# Mutating a nanobody against an ester cyclase

Target, an ester cyclase from Pedosphaera parvula: MRNGRTTLYNLMAKENATVVARWFEEVWNQGKVSTINELMAKDGLAYGLGAGPIHGPKGFLPFFQQIKSAFPDVNIKCEQFVTEGDLVATRWSATMTHGGHFLGKESTGKQVKTDGMSICRIRDGQILESWNNWDLHGVMQQLG

Starting nanobody, numbered sequentially: EVQLVESGGGLVQAGGSLRLSCVASGILSADSLLAWYRQPPGNERDWVATIVNGGTEYADSVKGRFTVSRDNAKNTLYLQMNSLEPEDTATYYCWDIISNIWGQGTLVTVSS

A model of the two together, with the target as the first chain:
Amino acid sequence: MRNGRTTLYNLMAKENATVVARWFEEVWNQGKVSTINELMAKDGLAYGLGAGPIHGPKGFLPFFQQIKSAFPDVNIKCEQFVTEGDLVATRWSATMTHGGHFLGKESTGKQVKTDGMSICRIRDGQILESWNNWDLHGVMQQLG
Amino acid sequence: EVQLVESGGGLVQAGGSLRLSCVASGILSADSLLAWYRQPPGNERDWVATIVNGGTEYADSVKGRFTVSRDNAKNTLYLQMNSLEPEDTATYYCWDIISNIWGQGTLVTVSS
């Protein structure tokens, strides 16, 4: 039998990557609000998406709605995952069309590309904390 | 590039069983994360199960009735569906999470 502790640790890390993969696919690519409630902890915190942390699924919903309203066809690909313990990091890329109001700009119809990185702490199959950075500057430059 | 093709769908009576297959026609990573999703008629695509190297996860609605497995020699992902209910009626898709490749789906209809 392989070292049970090490094998369980590695299995848990890969299972945590599944939570993050489902988040990006279901929330952003499919626009499923129910996944926000399923996969974000009620006491969860998301950093890097606004002036302060976003609190829980109810706090996340306005941010989600802002992005989906501006970029209804956003499509995110998680390019890589790195896992360690309860942490999952992903480098991701996105394509989207500027189809609604975003940061002082009305719809331009322009297709844009961006990328970013997120680190997520997973507790019991849910995102407890996330730290997010993305190339918003590059998006705004593409929008002109 | 990986291409995924689902098969094995069909019409089955409630209480019955089906085994779905998802055959990969390209190179799969040894650490591939593979999942089954289903889309009931007129509804959103729902997660069913994920298989990782050495482990499985299931949606609550299918635990105990569905089993996901993988045959690496045949490059095939399986979904064994037992005790089928009309609510299991859906198009079933396989998804390679890392490559972000979806199959075209196979329809399962469960009649009462």
């Amino acid at each position: 039998m392989r070292n049970g502790r090490t094998t369980l640790y590695n299995l848990m890390a890969k299972e945590n990557a599944t939570v993050v993969a489902r988040w990006f696919e279901e929330v952003w690519n499919q626009g499923k609000v129910s996944t926000i409630n399923e996969l974000m902890a009620k006491d969860g915190l998301a950093y890097g998406l606004g002036a302060g942390p976003i609190h829980g699924p109810k706090g996340f919903l306005p941010f989600f709605q802002q992005i989906k309203s501006a970029f209804p066809d956003v499509n995110i690909k998680c390019e890589q995952f790195v896992t360690e313990g309860d942490l999952v990091a992903t480098r991701w890329s996105a394509t989207m069309t500027h189809g609604g109001h975003f940061l002082g700009k009305e719809s331009t119809g322009k297709q844009v590309k961006t990328d970013g990185m997120s680190i997520c702490r997973i507790r019991d199959g849910q995102i407890l904390e996330s730290w997010n950075n993305w190339d918003l500057h590059g998006v705004m430059q593409q929008l002109g | 590039e990986v291409q995924l093709v689902e098969s094995g769908g069909g019409l089955v009576q409630a209480g019955g069983s089906l085994r779905l297959s998802c055959v990969a026609s390209g190179i799969l990573s040894a650490d591939s994360l593979l999942a089954w999703y289903r889309q009931p008629p007129g509804n959103e695509r729902d997660w069913v199960a994920t298989i990782v190297n050495g482990g499985t996860e299931y949606a609550d609605s299918v635990k105990g009735r569905f089993t996901v497995s993988r045959d690496n020699a045949k490059n095939t992902l399986y979904l064994q569906m037992n005790s089928l209910e009309p609510e299991d009626t859906a198009t079933y898709y396989c998804w390679d999470i890392i490559s972000n490749i979806w199959g075209q789906g196979t329809l399962v209809t469960v009649s009462s």

All structures and effects on binding were computed rather than measured, and may be mistaken.

## Design 1: N100I

Predicted affinity fell with N100I in CDR3. The asparagine had rested against target K77, and the mutant could not be placed reliably. A polar amide probably suited that lysine's surroundings better than a hydrocarbon did. The starting nanobody remained the working design.

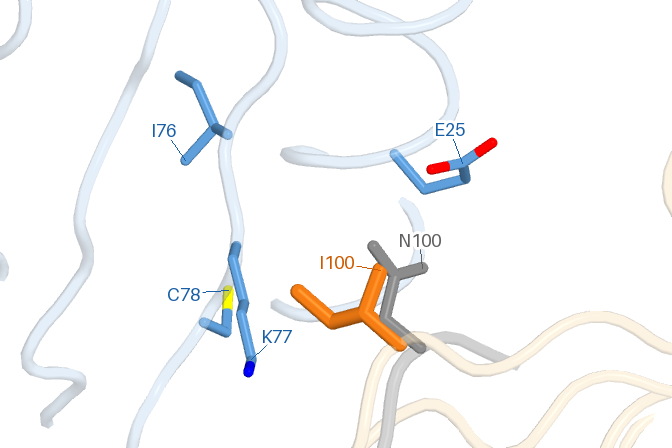
N100I near target E25 and K77, with the old side chain gray, the new one orange and target residues blue. Dashes in these pictures mark polar contacts in a single prediction; some don't hold up in repeat predictions, and the text doesn't count them.

## Design 2: V52T and N100A

Pairing V52T in CDR2 with N100A was computed to be unfavorable. The original side chains had lain against target K14 and K77, respectively. No dependable complex emerged for the mutant, so neither mutation could be singled out, and both were dropped.

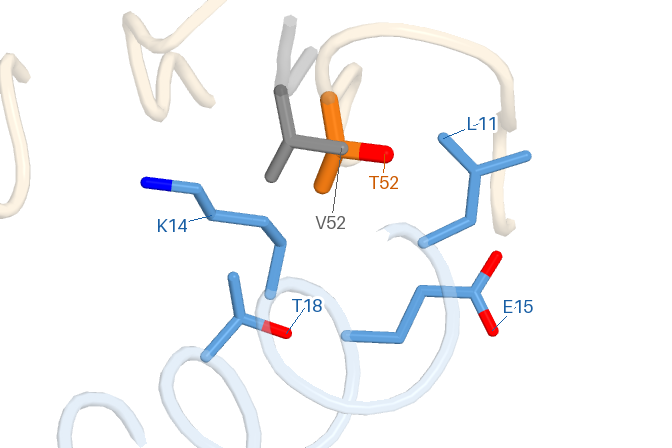
V52T beside target L11, K14, E15 and T18.

## Design 3: G55I and E57Y

The CDR2 mutations G55I and E57Y lowered predicted affinity and were discarded. Binder G55 had grazed target L11, while E57 sat against target E15. Removing that like-charge pairing might have helped, but both replacements added bulk, and the mutant's position was too uncertain to explain the loss.

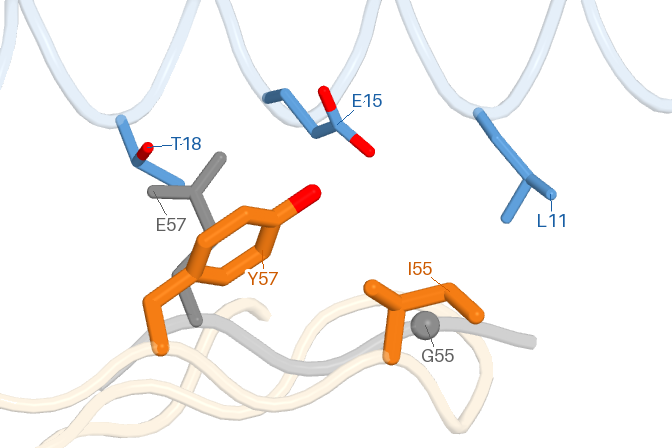
G55I and E57Y with target L11, E15 and T18.

## Design 4: N53K and W95E

With N53K in CDR2 and W95E in CDR3, predicted affinity was lower, and the working design stood. Binder N53 had brushed target L11 and K14, and W95 had packed against target E25. The mutant gave no trustworthy pose, but repulsion was plausible: lysine arrived near a lysine, and glutamate near a glutamate.

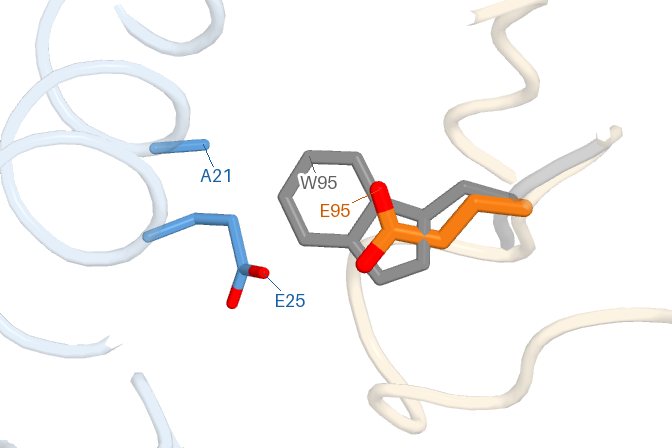
W95E laid onto the earlier design's pose, near target A21 and E25.

## Design 5: I97V and I98G

Predicted affinity rose when I97V and I98G trimmed CDR3. Whereas I97 had only skimmed target A21, V97 packed against both A21 and F81. Position 98 gave up F81, its glycine lightly touching target K77, C78 and E79. Elsewhere, binder L33 gained target A17 and binder W47 gained target T18, suggesting that the slimmer loop let the nanobody settle against the helix. This became the working design.

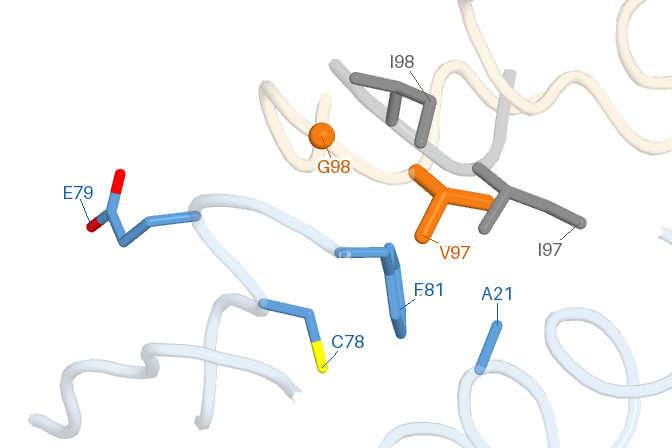
I97V and I98G facing target A21, C78, E79 and F81.

## Design 6: E57I and G98D

Together, E57I and G98D left predicted affinity about the same and were not kept. Isoleucine preserved the packing against target E15 and T18 without the like charge, while D98 only grazed target K77. Binder L33 and V97 lost target A17 and A21, respectively, so gains and losses may have cancelled.

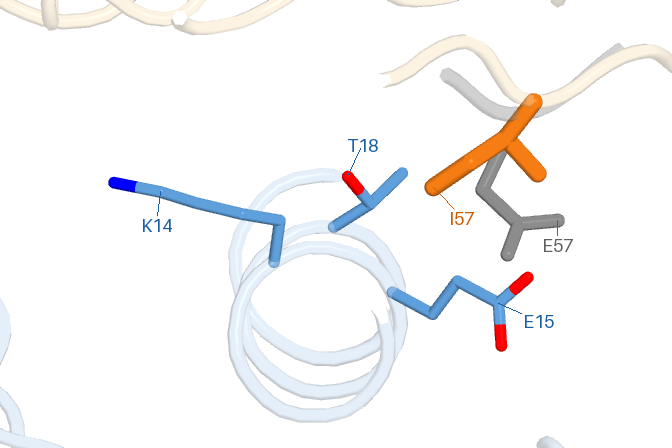
E57I next to target K14, E15 and T18.

## Design 7: N53D

N53D in CDR2 was computed to be favorable. The asparagine had scarcely reached target K14, but aspartate packed against it and formed a salt bridge. Because the two side chains are nearly the same size, the gain probably came from charge. D53 joined the working design.

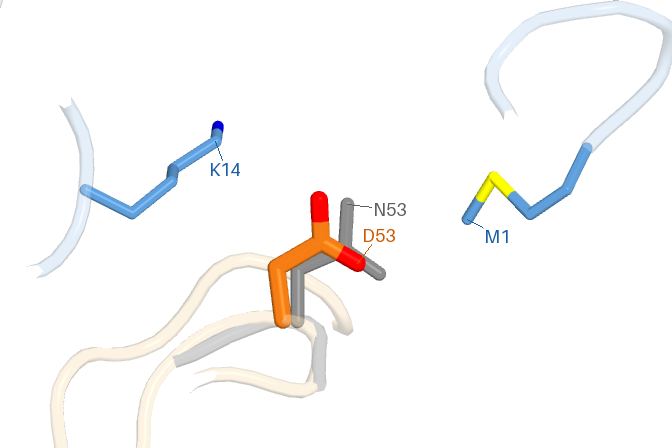
N53D with target M1 and K14.

## Design 8: G54I

Predicted affinity fell sharply with G54I in CDR2, so glycine stayed. It had made only glancing contact with target L11, and the mutant had no reliable placement. A bulky, β-branched side chain may have distorted the loop, although no contacts were available to show this.

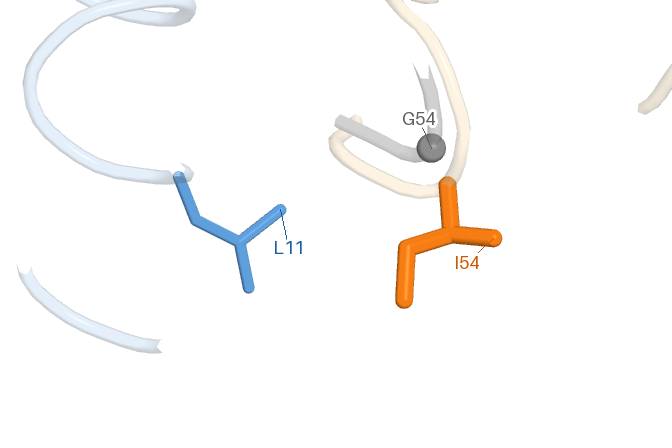
G54I near target L11.

## Design 9: L33F

L33F in CDR1 raised predicted affinity and was carried forward. Leucine had covered target A17 and A21; phenylalanine kept both and added T18 and F81. Those small alanines apparently left room for a ring to lie along the target's helix and reach the neighboring strand.

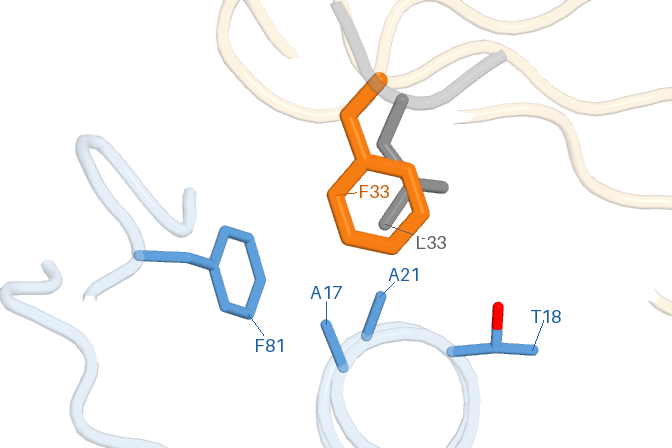
L33F against target A17, T18, A21 and F81.

## Design 10: V97F

The CDR3 mutation V97F was computed to be strongly unfavorable and was dropped. Valine had leaned on target F81, and phenylalanine reached A21 and C78 as well. However, binder F33, E44 and W47 lost their packing against target F81, K32 and T18, respectively. The ring seemed to gain local contact at the expense of the wider fit.

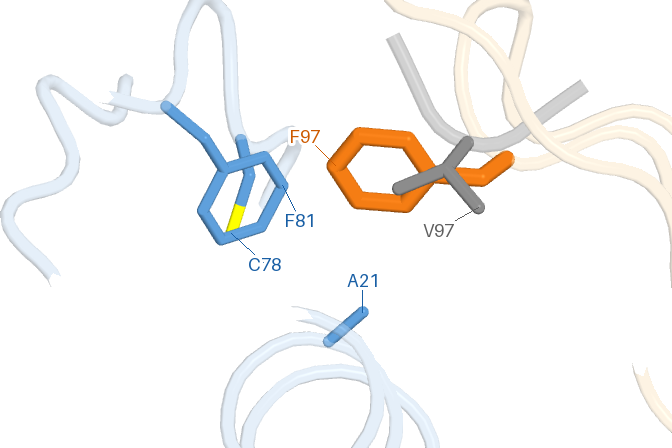
V97F among target A21, C78 and F81.

## Design 11: V52F and G55A

Predicted affinity was higher with V52F and G55A in CDR2. F52 retained valine's contact with target K14 and extended to A17 and F81. Where glycine had merely brushed target L11, A55 packed against L11, K14 and E15. Both plausibly buried more nonpolar surface, though their shares could not be separated. The pair entered the working design.

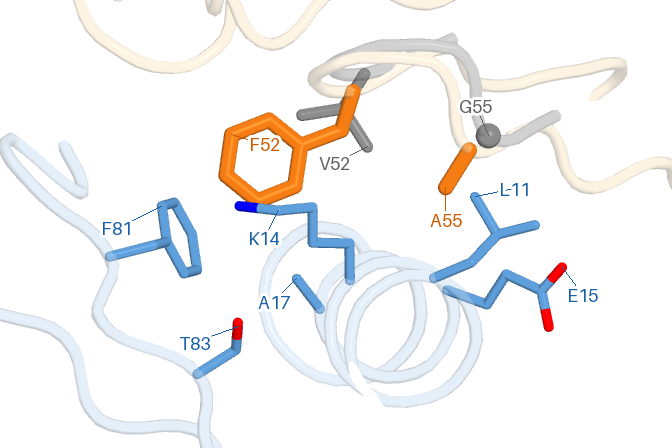
V52F and G55A with target L11, K14, E15, A17 and F81.

## Design 12: F52K and V97N

F52K with V97N sent predicted affinity far lower, and neither was retained. K52 lost the ring's contacts with target A17 and F81 and hardly met K14, while N97 only skimmed F81 and its neighbors. Binder A55, E57 and N100 also lost packing against target E15, T18 and K77, respectively. Polar groups were probably poor partners for this hydrophobic patch.

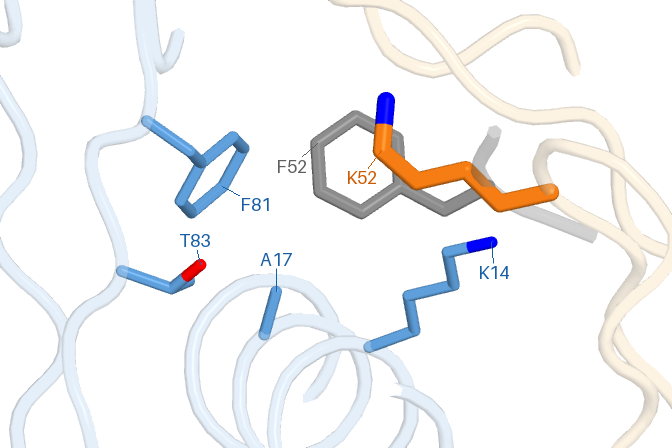
F52K near target K14, A17, F81 and T83.

## Design 13: T50H and F52Y

Combining T50H and F52Y in CDR2 reduced predicted affinity, leaving the working design unchanged. Histidine kept threonine's packing against target T18 and added a hydrogen bond to it. Tyrosine, like phenylalanine, met target K14, A17 and F81. These contacts did not explain the decline.

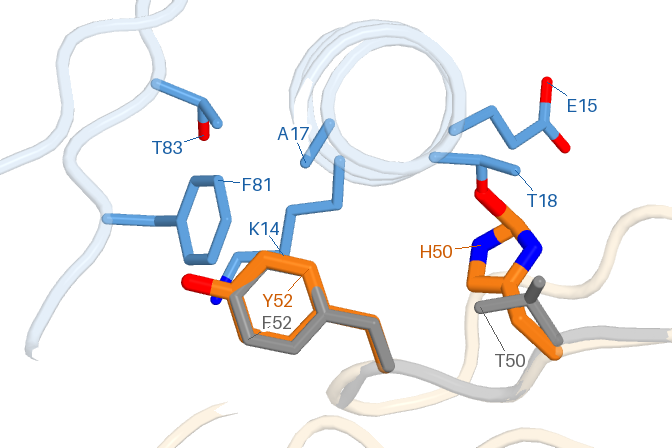
T50H and F52Y beside target K14, A17, T18 and F81.

## Design 14: V97F

V97F, now alongside binder F52 and A55, again caused a large fall in predicted affinity and was rejected. The ring added target A21 and C78 to valine's F81 contact, this time without losses elsewhere. Lost contacts therefore could not explain both results; crowding at position 97 was one possibility.

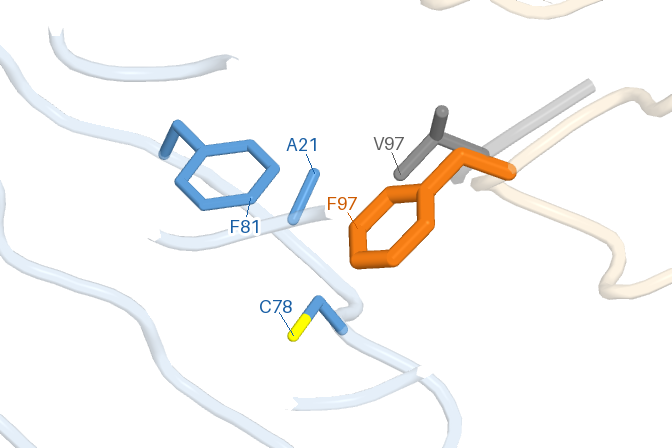
V97F with target A21, C78 and F81.

## Design 15: G98L

Predicted affinity hardly moved with G98L in CDR3. Leucine exchanged glycine's faint contacts with target K77, C78 and E79 for packing against F81. Binder F33, F52 and V97 already bordered that ring, so further cover may have offered little. Glycine was retained.

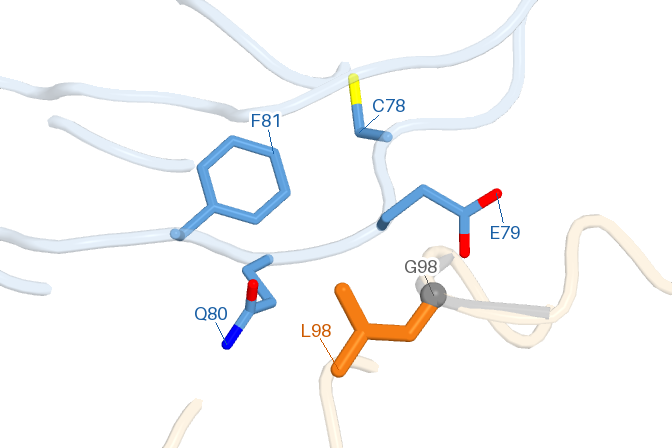
G98L alongside target C78, E79, Q80 and F81.

## Design 16: G54N

G54N was computed to be roughly neutral and was not adopted. Like glycine, asparagine only grazed target L11. The position thus did not seem to require glycine, and isoleucine's earlier penalty more likely reflected its shape or hydrophobicity.

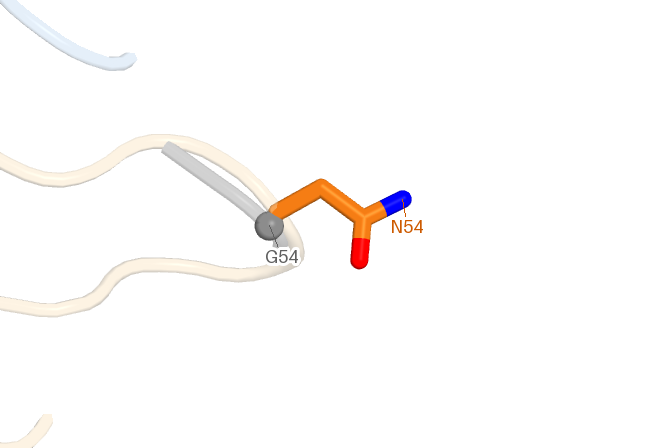
G54N, with no target residue close enough to be drawn.

## Design 17: V97F and G98Y

With V97F and G98Y, predicted affinity fell steeply, and the pair was discarded. F97 again met target A21, C78 and F81, and Y98 replaced glycine's light touches with packing against target E79 and F81. Binder N100 lost its packing against target K77. Since V97F alone had been very unfavorable, it probably sufficed to explain the fall.

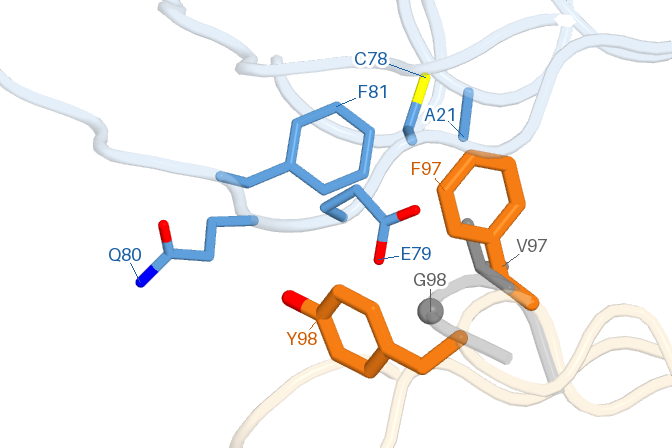
V97F and G98Y facing target A21, C78, E79 and F81.

## The final design: L33F, V52F, N53D, G55A, I97V and I98G

Design 11 was the best overall, with a confidently modelled interface and far higher predicted affinity than the starting nanobody.

Final sequence: EVQLVESGGGLVQAGGSLRLSCVASGILSADSFLAWYRQPPGNERDWVATIFDGATEYADSVKGRFTVSRDNAKNTLYLQMNSLEPEDTATYYCWDVGSNIWGQGTLVTVSS

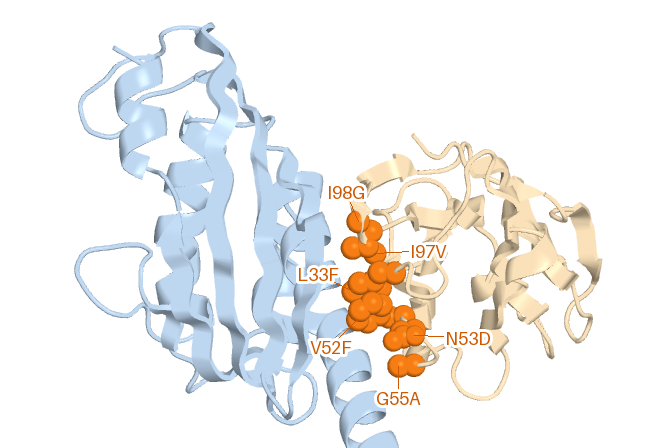
The whole final complex, with the target pale blue, the binder pale orange and side chains that differ from the start as orange spheres.

## What the predictions favored

The predictions favored nonpolar cover over target A17, A21 and F81, supplied by phenylalanines at binder positions 33 and 52 and a compact valine at 97. Around target K14, they favored aspartate at binder position 53 for a salt bridge and, in combination with F52, a small alanine at 55.

Unchanged binder residues carried the rest. N100 packed against target K77 and hydrogen-bonded to N75, W95 and W102 lay against target E25, and T50 met target T18. In the framework, Y37 hydrogen-bonded to target E26, W47 covered target T18 and R22, and E44, R45 and D46 held target K32, although no framework position was varied.

The predictions argued against phenylalanine at binder position 97, isoleucine at 54 or 100, and the paired mutations that made 52 and 97 polar or set like charges beside target K14 and E25. Binder position 98 accepted glycine or leucine about equally, and added contact alone did not guarantee higher predicted affinity.